# Side-chain changes in a nanobody against a Bacillota monooxygenase

The target was an antibiotic biosynthesis monooxygenase from Bacillota.

Target sequence: MIRVVATFTLKPGHVQEAVEMVRELVELTRREAGCAAYDLAQSTKDEDVLVVLEAWESQAHLDAHSASAHFTAIVPRLAALCAVPPVVDTFTQLI

Starting nanobody (numbered sequentially, not by an antibody scheme): QVKLQQSGGGLVQPGGSLRLSCAASESISDGAVYGWYRQAPGNQRELVATITGDDFTYYADSVKGRFTISRDNAKNTVYLQMNNLEPGDTAVYYCNLFEFSPSGRAKNYWGQGTQVTVSS

Structure prediction before any mutation:
Amino acid sequence: MIRVVATFTLKPGHVQEAVEMVRELVELTRREAGCAAYDLAQSTKDEDVLVVLEAWESQAHLDAHSASAHFTAIVPRLAALCAVPPVVDTFTQLI
Amino acid sequence: QVKLQQSGGGLVQPGGSLRLSCAASESISDGAVYGWYRQAPGNQRELVATITGDDFTYYADSVKGRFTISRDNAKNTVYLQMNNLEPGDTAVYYCNLFEFSPSGRAKNYWGQGTQVTVSS
Repeated sequence: MIRVVATFTLKPGHVQEAVEMVRELVELTRREAGCAAYDLAQSTKDEDVLVVLEAWESQAHLDAHSASAHFTAIVPRLAALCAVPPVVDTFTQLI
Repeated sequence: QVKLQQSGGGLVQPGGSLRLSCAASESISDGAVYGWYRQAPGNQRELVATITGDDFTYYADSVKGRFTISRDNAKNTVYLQMNNLEPGDTAVYYCNLFEFSPSGRAKNYWGQGTQVTVSS
């Protein structure tokens, strides 16, 4: 299981726009083969910080996700609304 | 590793124009996001403009209508055309390339910075 934490630090006032972009992305991504989890969450410390919490059955499934039409149509545009470039961390699940 | 080489800054009077360039050392994927950021002395670096591989653009409110981001894929270069410059635009301008890797890792590259000074 590959776990991913993608952090998007938005410019102030753009959270609602970002949530609407990600709504369709989440719906389509959850239907992909190998998607075990794909959730958008907001930091309780900073309302302009959003994270996408992901779980993929394999690296190959994550690679296919990164090449999907819904990823390539939406994720670069979400990144373009960020005050700083997004941070993406990947993990091999141990437990 | 991608290298970003910036050019085109300088000193200009208010109302003047400058064009910044940022050349990448390698071809850039369609999933990349180019950005221009700026940092004035004593301030945090702030986003100015971004452009995606499918030409979706975003501009900070302070520069809308005055600045235009564009790219030339044949030259692996992104541009910032800055018109009607104001003293408040004085800063070091950094180009940025952000790219999602097929391995799920993000790639984040910064140019060396270009000084823009707007003064009478």

Every structure and effect described here came from computational prediction, and none was measured.

## 1. Phe56 to Ser

Changing the binder's Phe56 to Ser weakened predicted affinity for the target. In the starting design, this CDR2 ring lay against target Arg77 and Ala80. With serine there, the binder could not be placed reliably, so there were no new contacts to compare. A plausible reading is that serine was too small and polar to cover the alanine methyl and the hydrocarbon stretch of the arginine. The starting design remained the baseline.

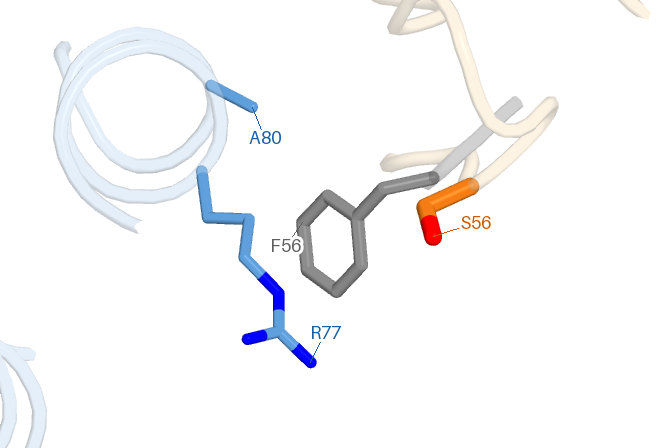
Phe56 to Ser beside target Arg77 and Ala80, with the old side chain in gray, the new one in orange and target residues in blue. Throughout, dashed lines are the polar contacts of just the one model drawn; the text goes by what most predictions agree on, which may be fewer bonds.

## 2. Ser103 to Ile

Once Ser103 was changed to Ile, the binder was predicted to bind about as before. This CDR3 serine had made a backbone hydrogen bond to target Gln59, whereas isoleucine only grazed target Gln59 and Asp63. Elsewhere, binder Tyr59 gained a backbone hydrogen bond to target Lys11. The loss and gain may have offset each other, and those polar neighbors offered a greasy side chain little to settle against. The change was not kept.

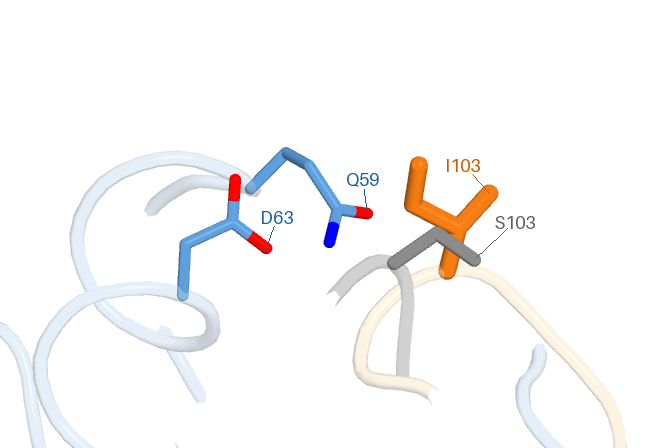
Ser103 to Ile, shown with target Gln59 and Asp63.

## 3. Thr50 to Leu and Phe56 to Trp

Taken as a pair, Thr50 to Leu and Phe56 to Trp appeared neutral for predicted binding. Both sat in CDR2. Thr50 had touched target Ala80 and hydrogen-bonded to its backbone; leucine gave up that bond but rested against target Ala79 as well as Ala80. Tryptophan covered the same target residues as phenylalanine, Arg77 and Ala80, and binder Asn96 picked up contact with target Pro85. Extra nonpolar contact may have paid for the missing bond, though the two effects could not be separated. The baseline stayed as it was.

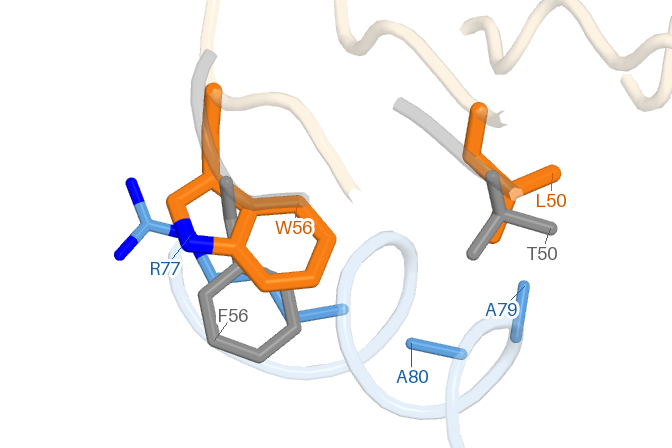
Thr50 to Leu and Phe56 to Trp, with target Arg77, Ala79 and Ala80.

## 4. Pro102 to Thr and Ser103 to Thr

For modelled binding, changing both Pro102 and Ser103 to Thr was inconsequential. CDR3 position 102 only skimmed target Gln59 and Asp63, as either proline or threonine. At 103, the backbone hydrogen bond to target Gln59 gave way to similarly faint contact. As with the isoleucine mutant, losing that bond carried no clear cost, which suggested that it contributed little. Neither change was carried forward.

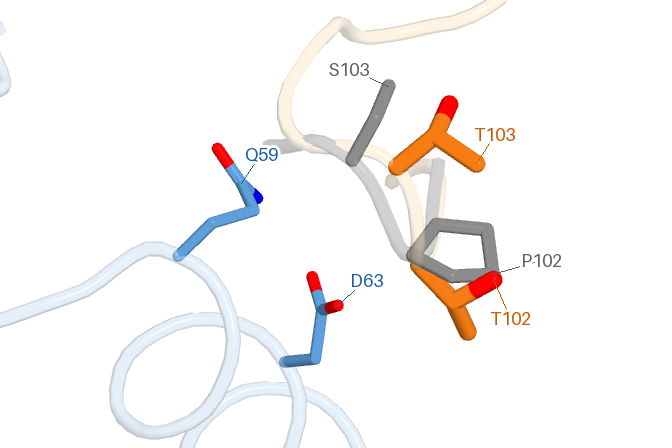
Pro102 to Thr and Ser103 to Thr near target Gln59 and Asp63.

## 5. Tyr34 to Phe and Phe98 to Trp

Tyr34 to Phe together with Phe98 to Trp likely made a tighter binder than the baseline, according to the prediction. Position 34 in CDR1 had no consistent contact with the target before or after. In CDR3, Trp98 kept the phenylalanine's contacts with target Ala79, Pro85 and Pro86 and added a hydrogen bond to the Pro86 backbone.

Aromatic faces sit well against proline rings, and tryptophan also carries an NH donor that phenylalanine lacks. That made Trp98 an attractive explanation, but neither change was tried alone, and an indirect effect of Phe34 remained possible. Both entered the baseline.

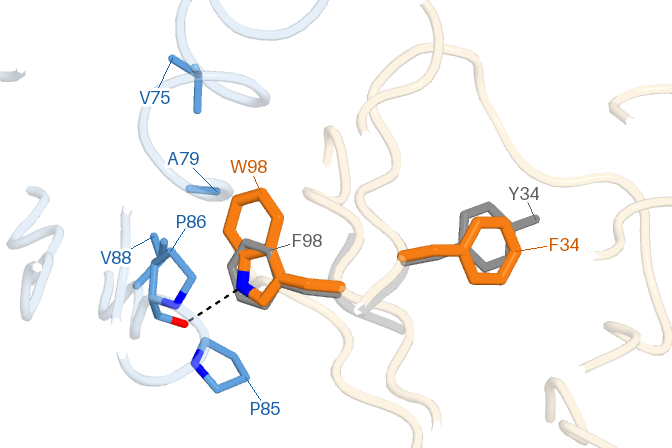
Tyr34 to Phe and Phe98 to Trp, with target Val75, Ala79, Pro85, Pro86 and Val88.

## 6. Phe56 to Trp and Trp98 to Tyr

Combining Phe56 to Trp with Trp98 to Tyr greatly weakened predicted affinity. In the baseline, Phe56 leaned on target Arg77, while Trp98 covered target Ala79, Pro85 and Pro86 and bonded to the Pro86 backbone. The mutant gave no trustworthy bound arrangement, so its contacts could not explain the drop.

Trp56 had been tolerated in mutant 3, albeit in a different background, which cast some suspicion on Tyr98. Its hydroxyl would not sit where the indole NH had, but this was only an inference. Both changes were dropped.

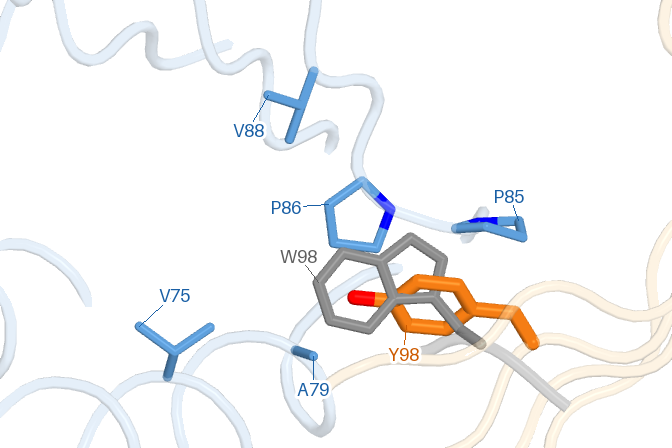
Trp98 to Tyr, with target Val75, Ala79, Pro85, Pro86 and Val88.

## 7. Tyr59 to Phe

With Tyr59 changed to Phe, the binder was expected to hold the target as before. Either ring at this CDR2 position made only glancing contact with target Lys11, so the hydroxyl seemed to do little for the interface. The baseline kept tyrosine.

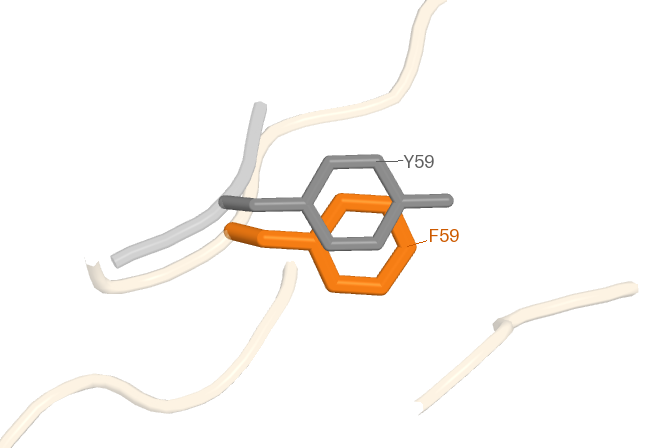
Tyr59 to Phe, with no target residue near enough to be drawn.

## 8. Phe100 to Met

Taken on its own, Phe100 to Met appeared to favor binding in the prediction. The CDR3 phenylalanine had contacted target Ser66, Phe71 and Val88, and methionine retained only Phe71 and Val88. The contacts alone therefore did not explain the gain. A flexible, unbranched side chain may simply have fitted this hydrophobic spot more comfortably than a rigid ring. Met100 joined the baseline.

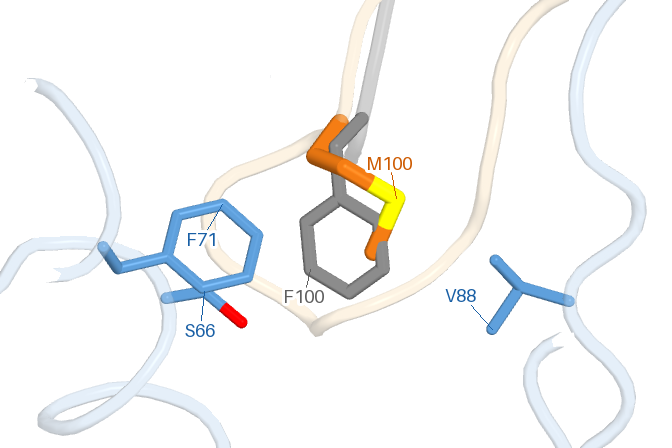
Phe100 to Met beside target Ser66, Phe71 and Val88.

## 9. Gly31 to Ile and Ala106 to Ser

For predicted binding, Gly31 to Ile plus Ala106 to Ser was beneficial. In CDR1, glycine had hardly reached target Pro76, whereas isoleucine lay against both Thr72 and Pro76 on the target's helical surface. In CDR3, Ser106 preserved alanine's contact with target Val88 and added hydrogen bonds to the backbone of target Pro86 and Val88, along with a main-chain-to-main-chain bond to Val88. Binder Arg105 also came to rest on target Thr90.

Both changes made chemical sense: isoleucine supplied nonpolar surface where there had been no side chain, and a small hydroxyl can reach exposed backbone groups on a strand without crowding them. Their shares of the gain were not isolated, and both were carried forward.

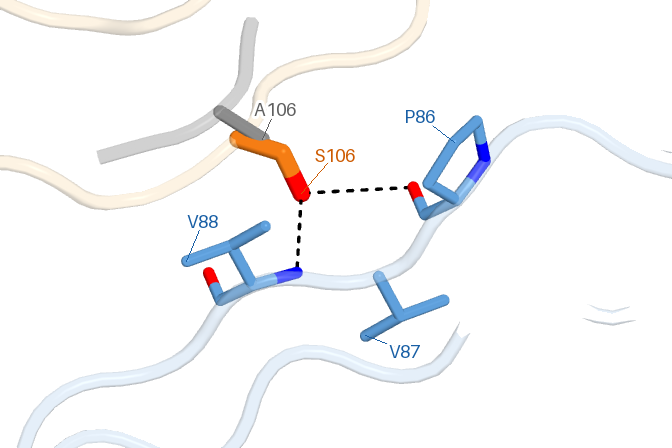
Ala106 to Ser alongside target Pro86, Val87 and Val88.

## 10. Ser106 to Gln

Ser106 to Gln likely made the binder looser than the baseline, as modelled. Glutamine touched target Val87 and Val88 and still hydrogen-bonded to the Val88 backbone. However, the bond to target Pro86 and the main-chain pairing with Val88 disappeared, as did binder Arg105's contact with target Thr90. Polarity alone seemed insufficient, perhaps because the longer side chain held CDR3 away from the strand. Ser106 stayed.

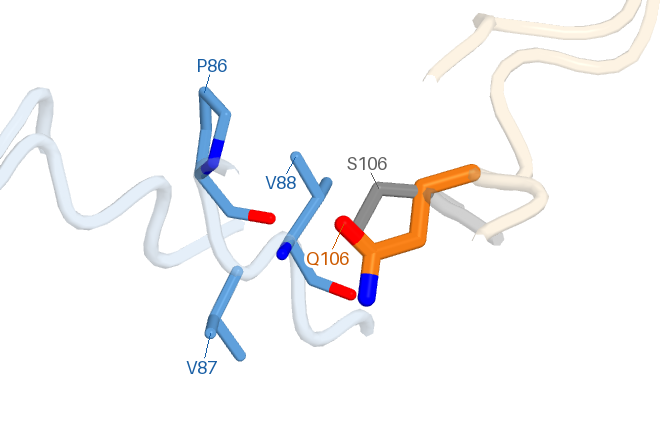
Ser106 to Gln, with target Pro86, Val87 and Val88.

## 11. Met100 to Leu

Changing Met100 to Leu left predicted affinity essentially as it was. Leucine met the same target residues, Phe71 and Val88. Binder Tyr58 gained a hydrogen bond to target His14, and binder Ser106 gained contact with target Val87, without a clear net benefit. Together with mutant 8, this suggested that a medium-sized aliphatic side chain suited position 100, and that neither sulfur nor an unbranched shape was essential. The baseline retained methionine.

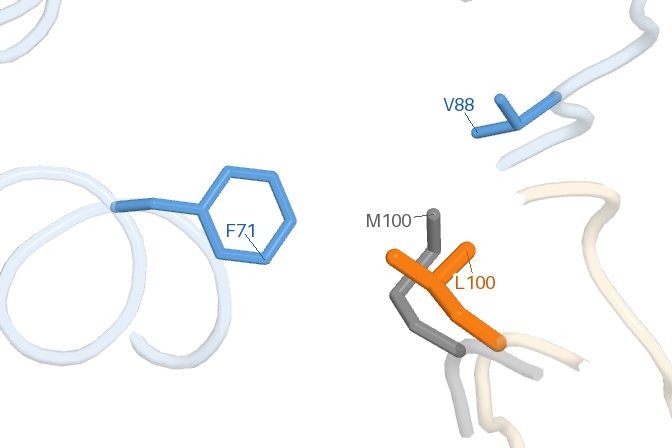
Met100 to Leu beside target Phe71 and Val88.

## 12. Pro102 to Val and Ser106 to Leu

Once Pro102 to Val and Ser106 to Leu were introduced, the binder was predicted to bind far more loosely. It shifted on the target, and position 102 traded a faint contact with target Asp63 for one with Thr72. Leu106 lost all of serine's hydrogen bonds and merely brushed target Pro86. Binder Ile31, Ser103 and Arg105 also lost their respective interactions with target Pro76, Gln59 and Thr90.

A bulkier side chain with no hydroxyl could have dislodged CDR3 from the strand, and removing proline could have relaxed the loop's shape. This mutant could not distinguish those effects, and neither change was kept.

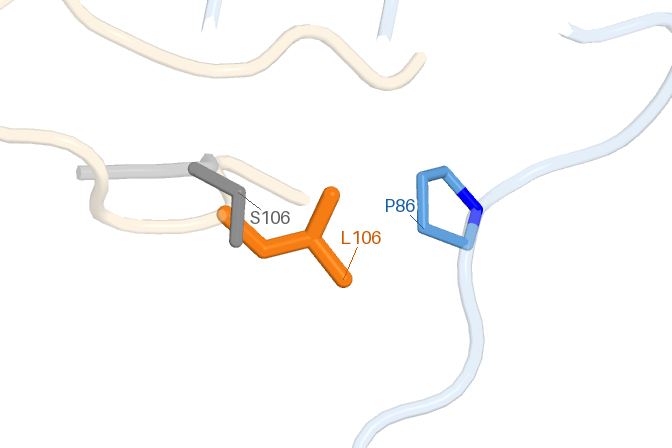
Ser106 to Leu near target Pro86, with the old binder laid onto the new pose.

## 13. Tyr58 to Asn

By itself, Tyr58 to Asn appeared to strengthen computed binding. The CDR2 tyrosine had lain against target Lys11, His14 and Leu81. Asparagine gave up His14 but kept Leu81, and formed hydrogen bonds to target Lys11 and the backbone of target Ala80. Next door, binder Tyr59 gained a backbone hydrogen bond to the same lysine. A compact amide, able both to donate and to accept hydrogen bonds, apparently suited this partly polar site better than a large ring. Asn58 became part of the baseline.

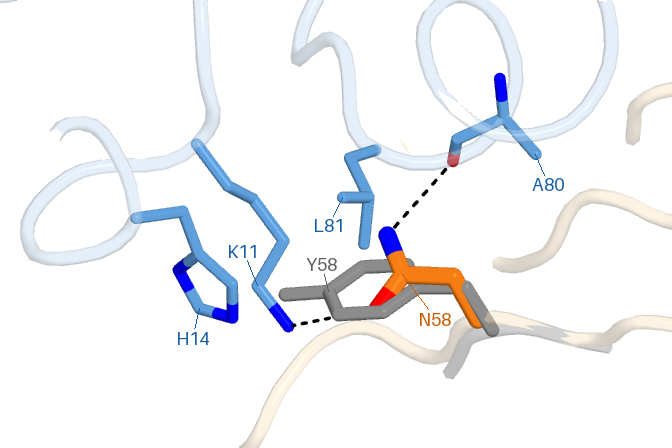
Tyr58 to Asn among target Lys11, His14, Ala80 and Leu81.

## 14. Thr52 to Glu and Asn96 to Tyr

For predicted binding, Thr52 to Glu with Asn96 to Tyr was very harmful. In CDR2, Glu52 kept threonine's contacts with target Pro76 and Arg77 and formed a salt bridge to that arginine, but binder Asp54 lost its own bridge to it. In CDR3, Tyr96 pressed against target Pro85, which asparagine had scarcely reached, while binder Tyr37 lost its contact with that proline.

Tyr37 instead bonded to the backbone of target Ala83, which binder Leu47 no longer touched. Binder Ile31 and Val33 gained contacts with target Phe71 and Ala79, respectively. The new side chains seemed to displace existing partners more than supplement them, although neither could be blamed alone. The baseline was unchanged.

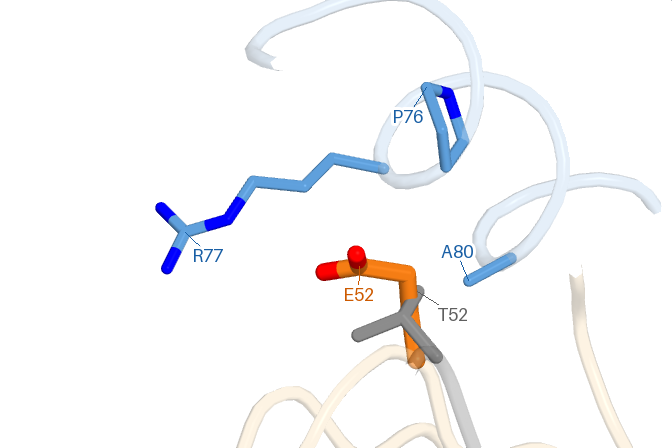
Thr52 to Glu, with target Pro76, Arg77 and Ala80.

## 15. Ser106 to Leu

Ser106 to Leu, this time alone, likely gave a looser binder than the baseline in the prediction. Leucine touched target Val88 but made none of serine's hydrogen bonds. Binder Ser103 lost its bond to target Gln59 and binder Arg105 left target Thr90, and a new contact between binder Trp98 and target Val75 did not compensate.

As with glutamine, the result pointed to a need for a small hydrogen-bonding residue here. The drop was smaller than in mutant 12, but the baselines differed, so the gap could not be assigned to Val102 alone. Serine was retained.

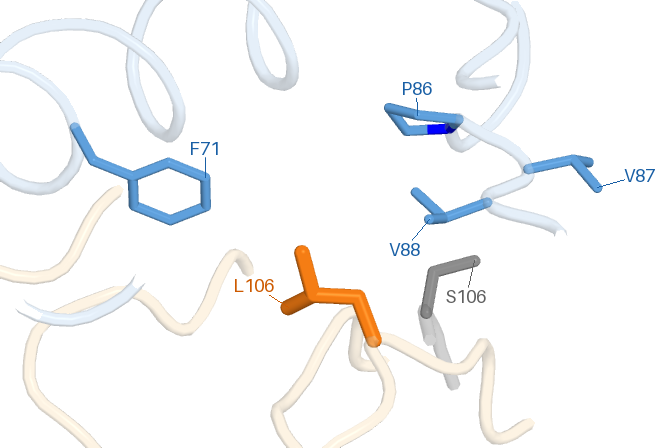
Ser106 to Leu, with target Phe71, Pro86, Val87 and Val88.

## 16. Asp54 to Tyr and Gly104 to Ser

Pairing Asp54 to Tyr with Gly104 to Ser sharply weakened predicted affinity. In CDR2, the salt bridge from Asp54 to target Arg77 vanished, and tyrosine only grazed target Thr72. In CDR3, Gly104 had lightly touched target Ser66, Val88 and Thr90; serine lay against target Leu62 and hydrogen-bonded to its backbone and to target Ser66.

Meanwhile, binder Thr52 lost contact with target Arg77, binder Arg105 left target Thr90, and binder Ser106 lost its bond to target Pro86. The missing charge pair, a tug on CDR3 away from the strand, or both could have been responsible. Neither change was kept.

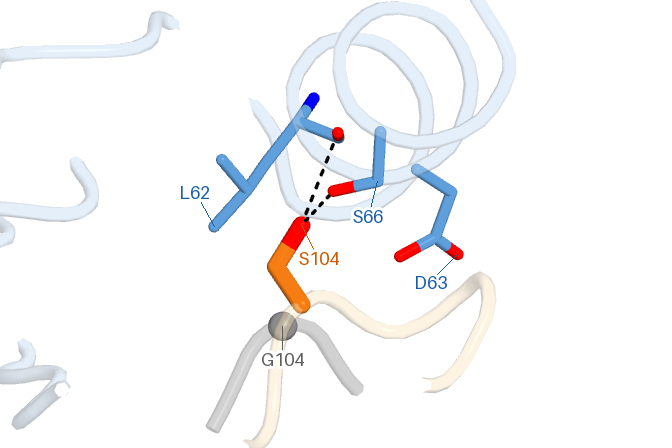
Gly104 to Ser near target Leu62, Asp63 and Ser66.

## The final design and what the predictions favor

The best design overall was mutant 13, which carried Gly31 to Ile, Tyr34 to Phe, Tyr58 to Asn, Phe98 to Trp, Phe100 to Met and Ala106 to Ser. Its predicted binding was far better than the starting design's, and its interface was modelled with confidence.

Final sequence: QVKLQQSGGGLVQPGGSLRLSCAASESISDIAVFGWYRQAPGNQRELVATITGDDFTNYADSVKGRFTISRDNAKNTVYLQMNNLEPGDTAVYYCNLWEMSPSGRSKNYWGQGTQVTVSS

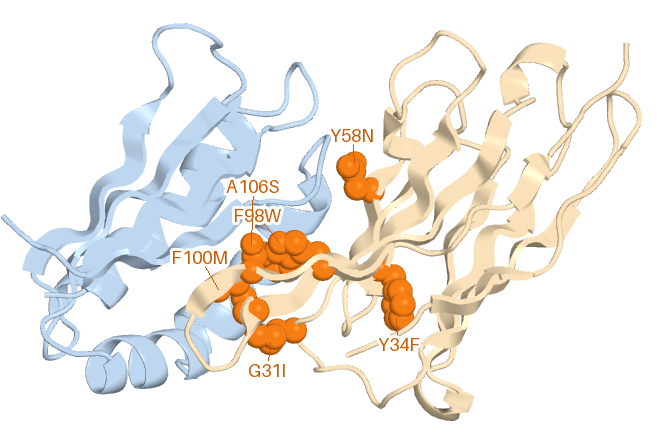
The whole final complex, with the target in pale blue, the binder in pale orange and the side chains that differ from the start as orange spheres.

Along the target's Pro85 to Val88 stretch, the predictions favor nonpolar cover combined with hydrogen bonds to the backbone. On the binder, that meant serine at 106 and tryptophan at 98 (introduced alongside Phe34), with Tyr37, Asn108 and Trp110 gathered around target Pro85. At binder position 100, they favor methionine or leucine against target Phe71 and Val88.

On the target's helical surface, they favor hydrophobic contact from binder Ile31, Val33 and a large ring at 56, with Thr50 bonding to the target Ala80 backbone and Asp54 paired with target Arg77. Near target Lys11, they prefer a small amide to tyrosine at binder position 58. Binder positions 59 and 103 tolerated the changes tried but offered no gain.

The predictions argue against serine at binder position 56 and longer side chains at 106. Less certainly, because the evidence came from paired changes, they also disfavor replacing Trp98 with tyrosine, disturbing the Asp54 salt bridge, or adding side chains that make new contacts at the expense of established ones.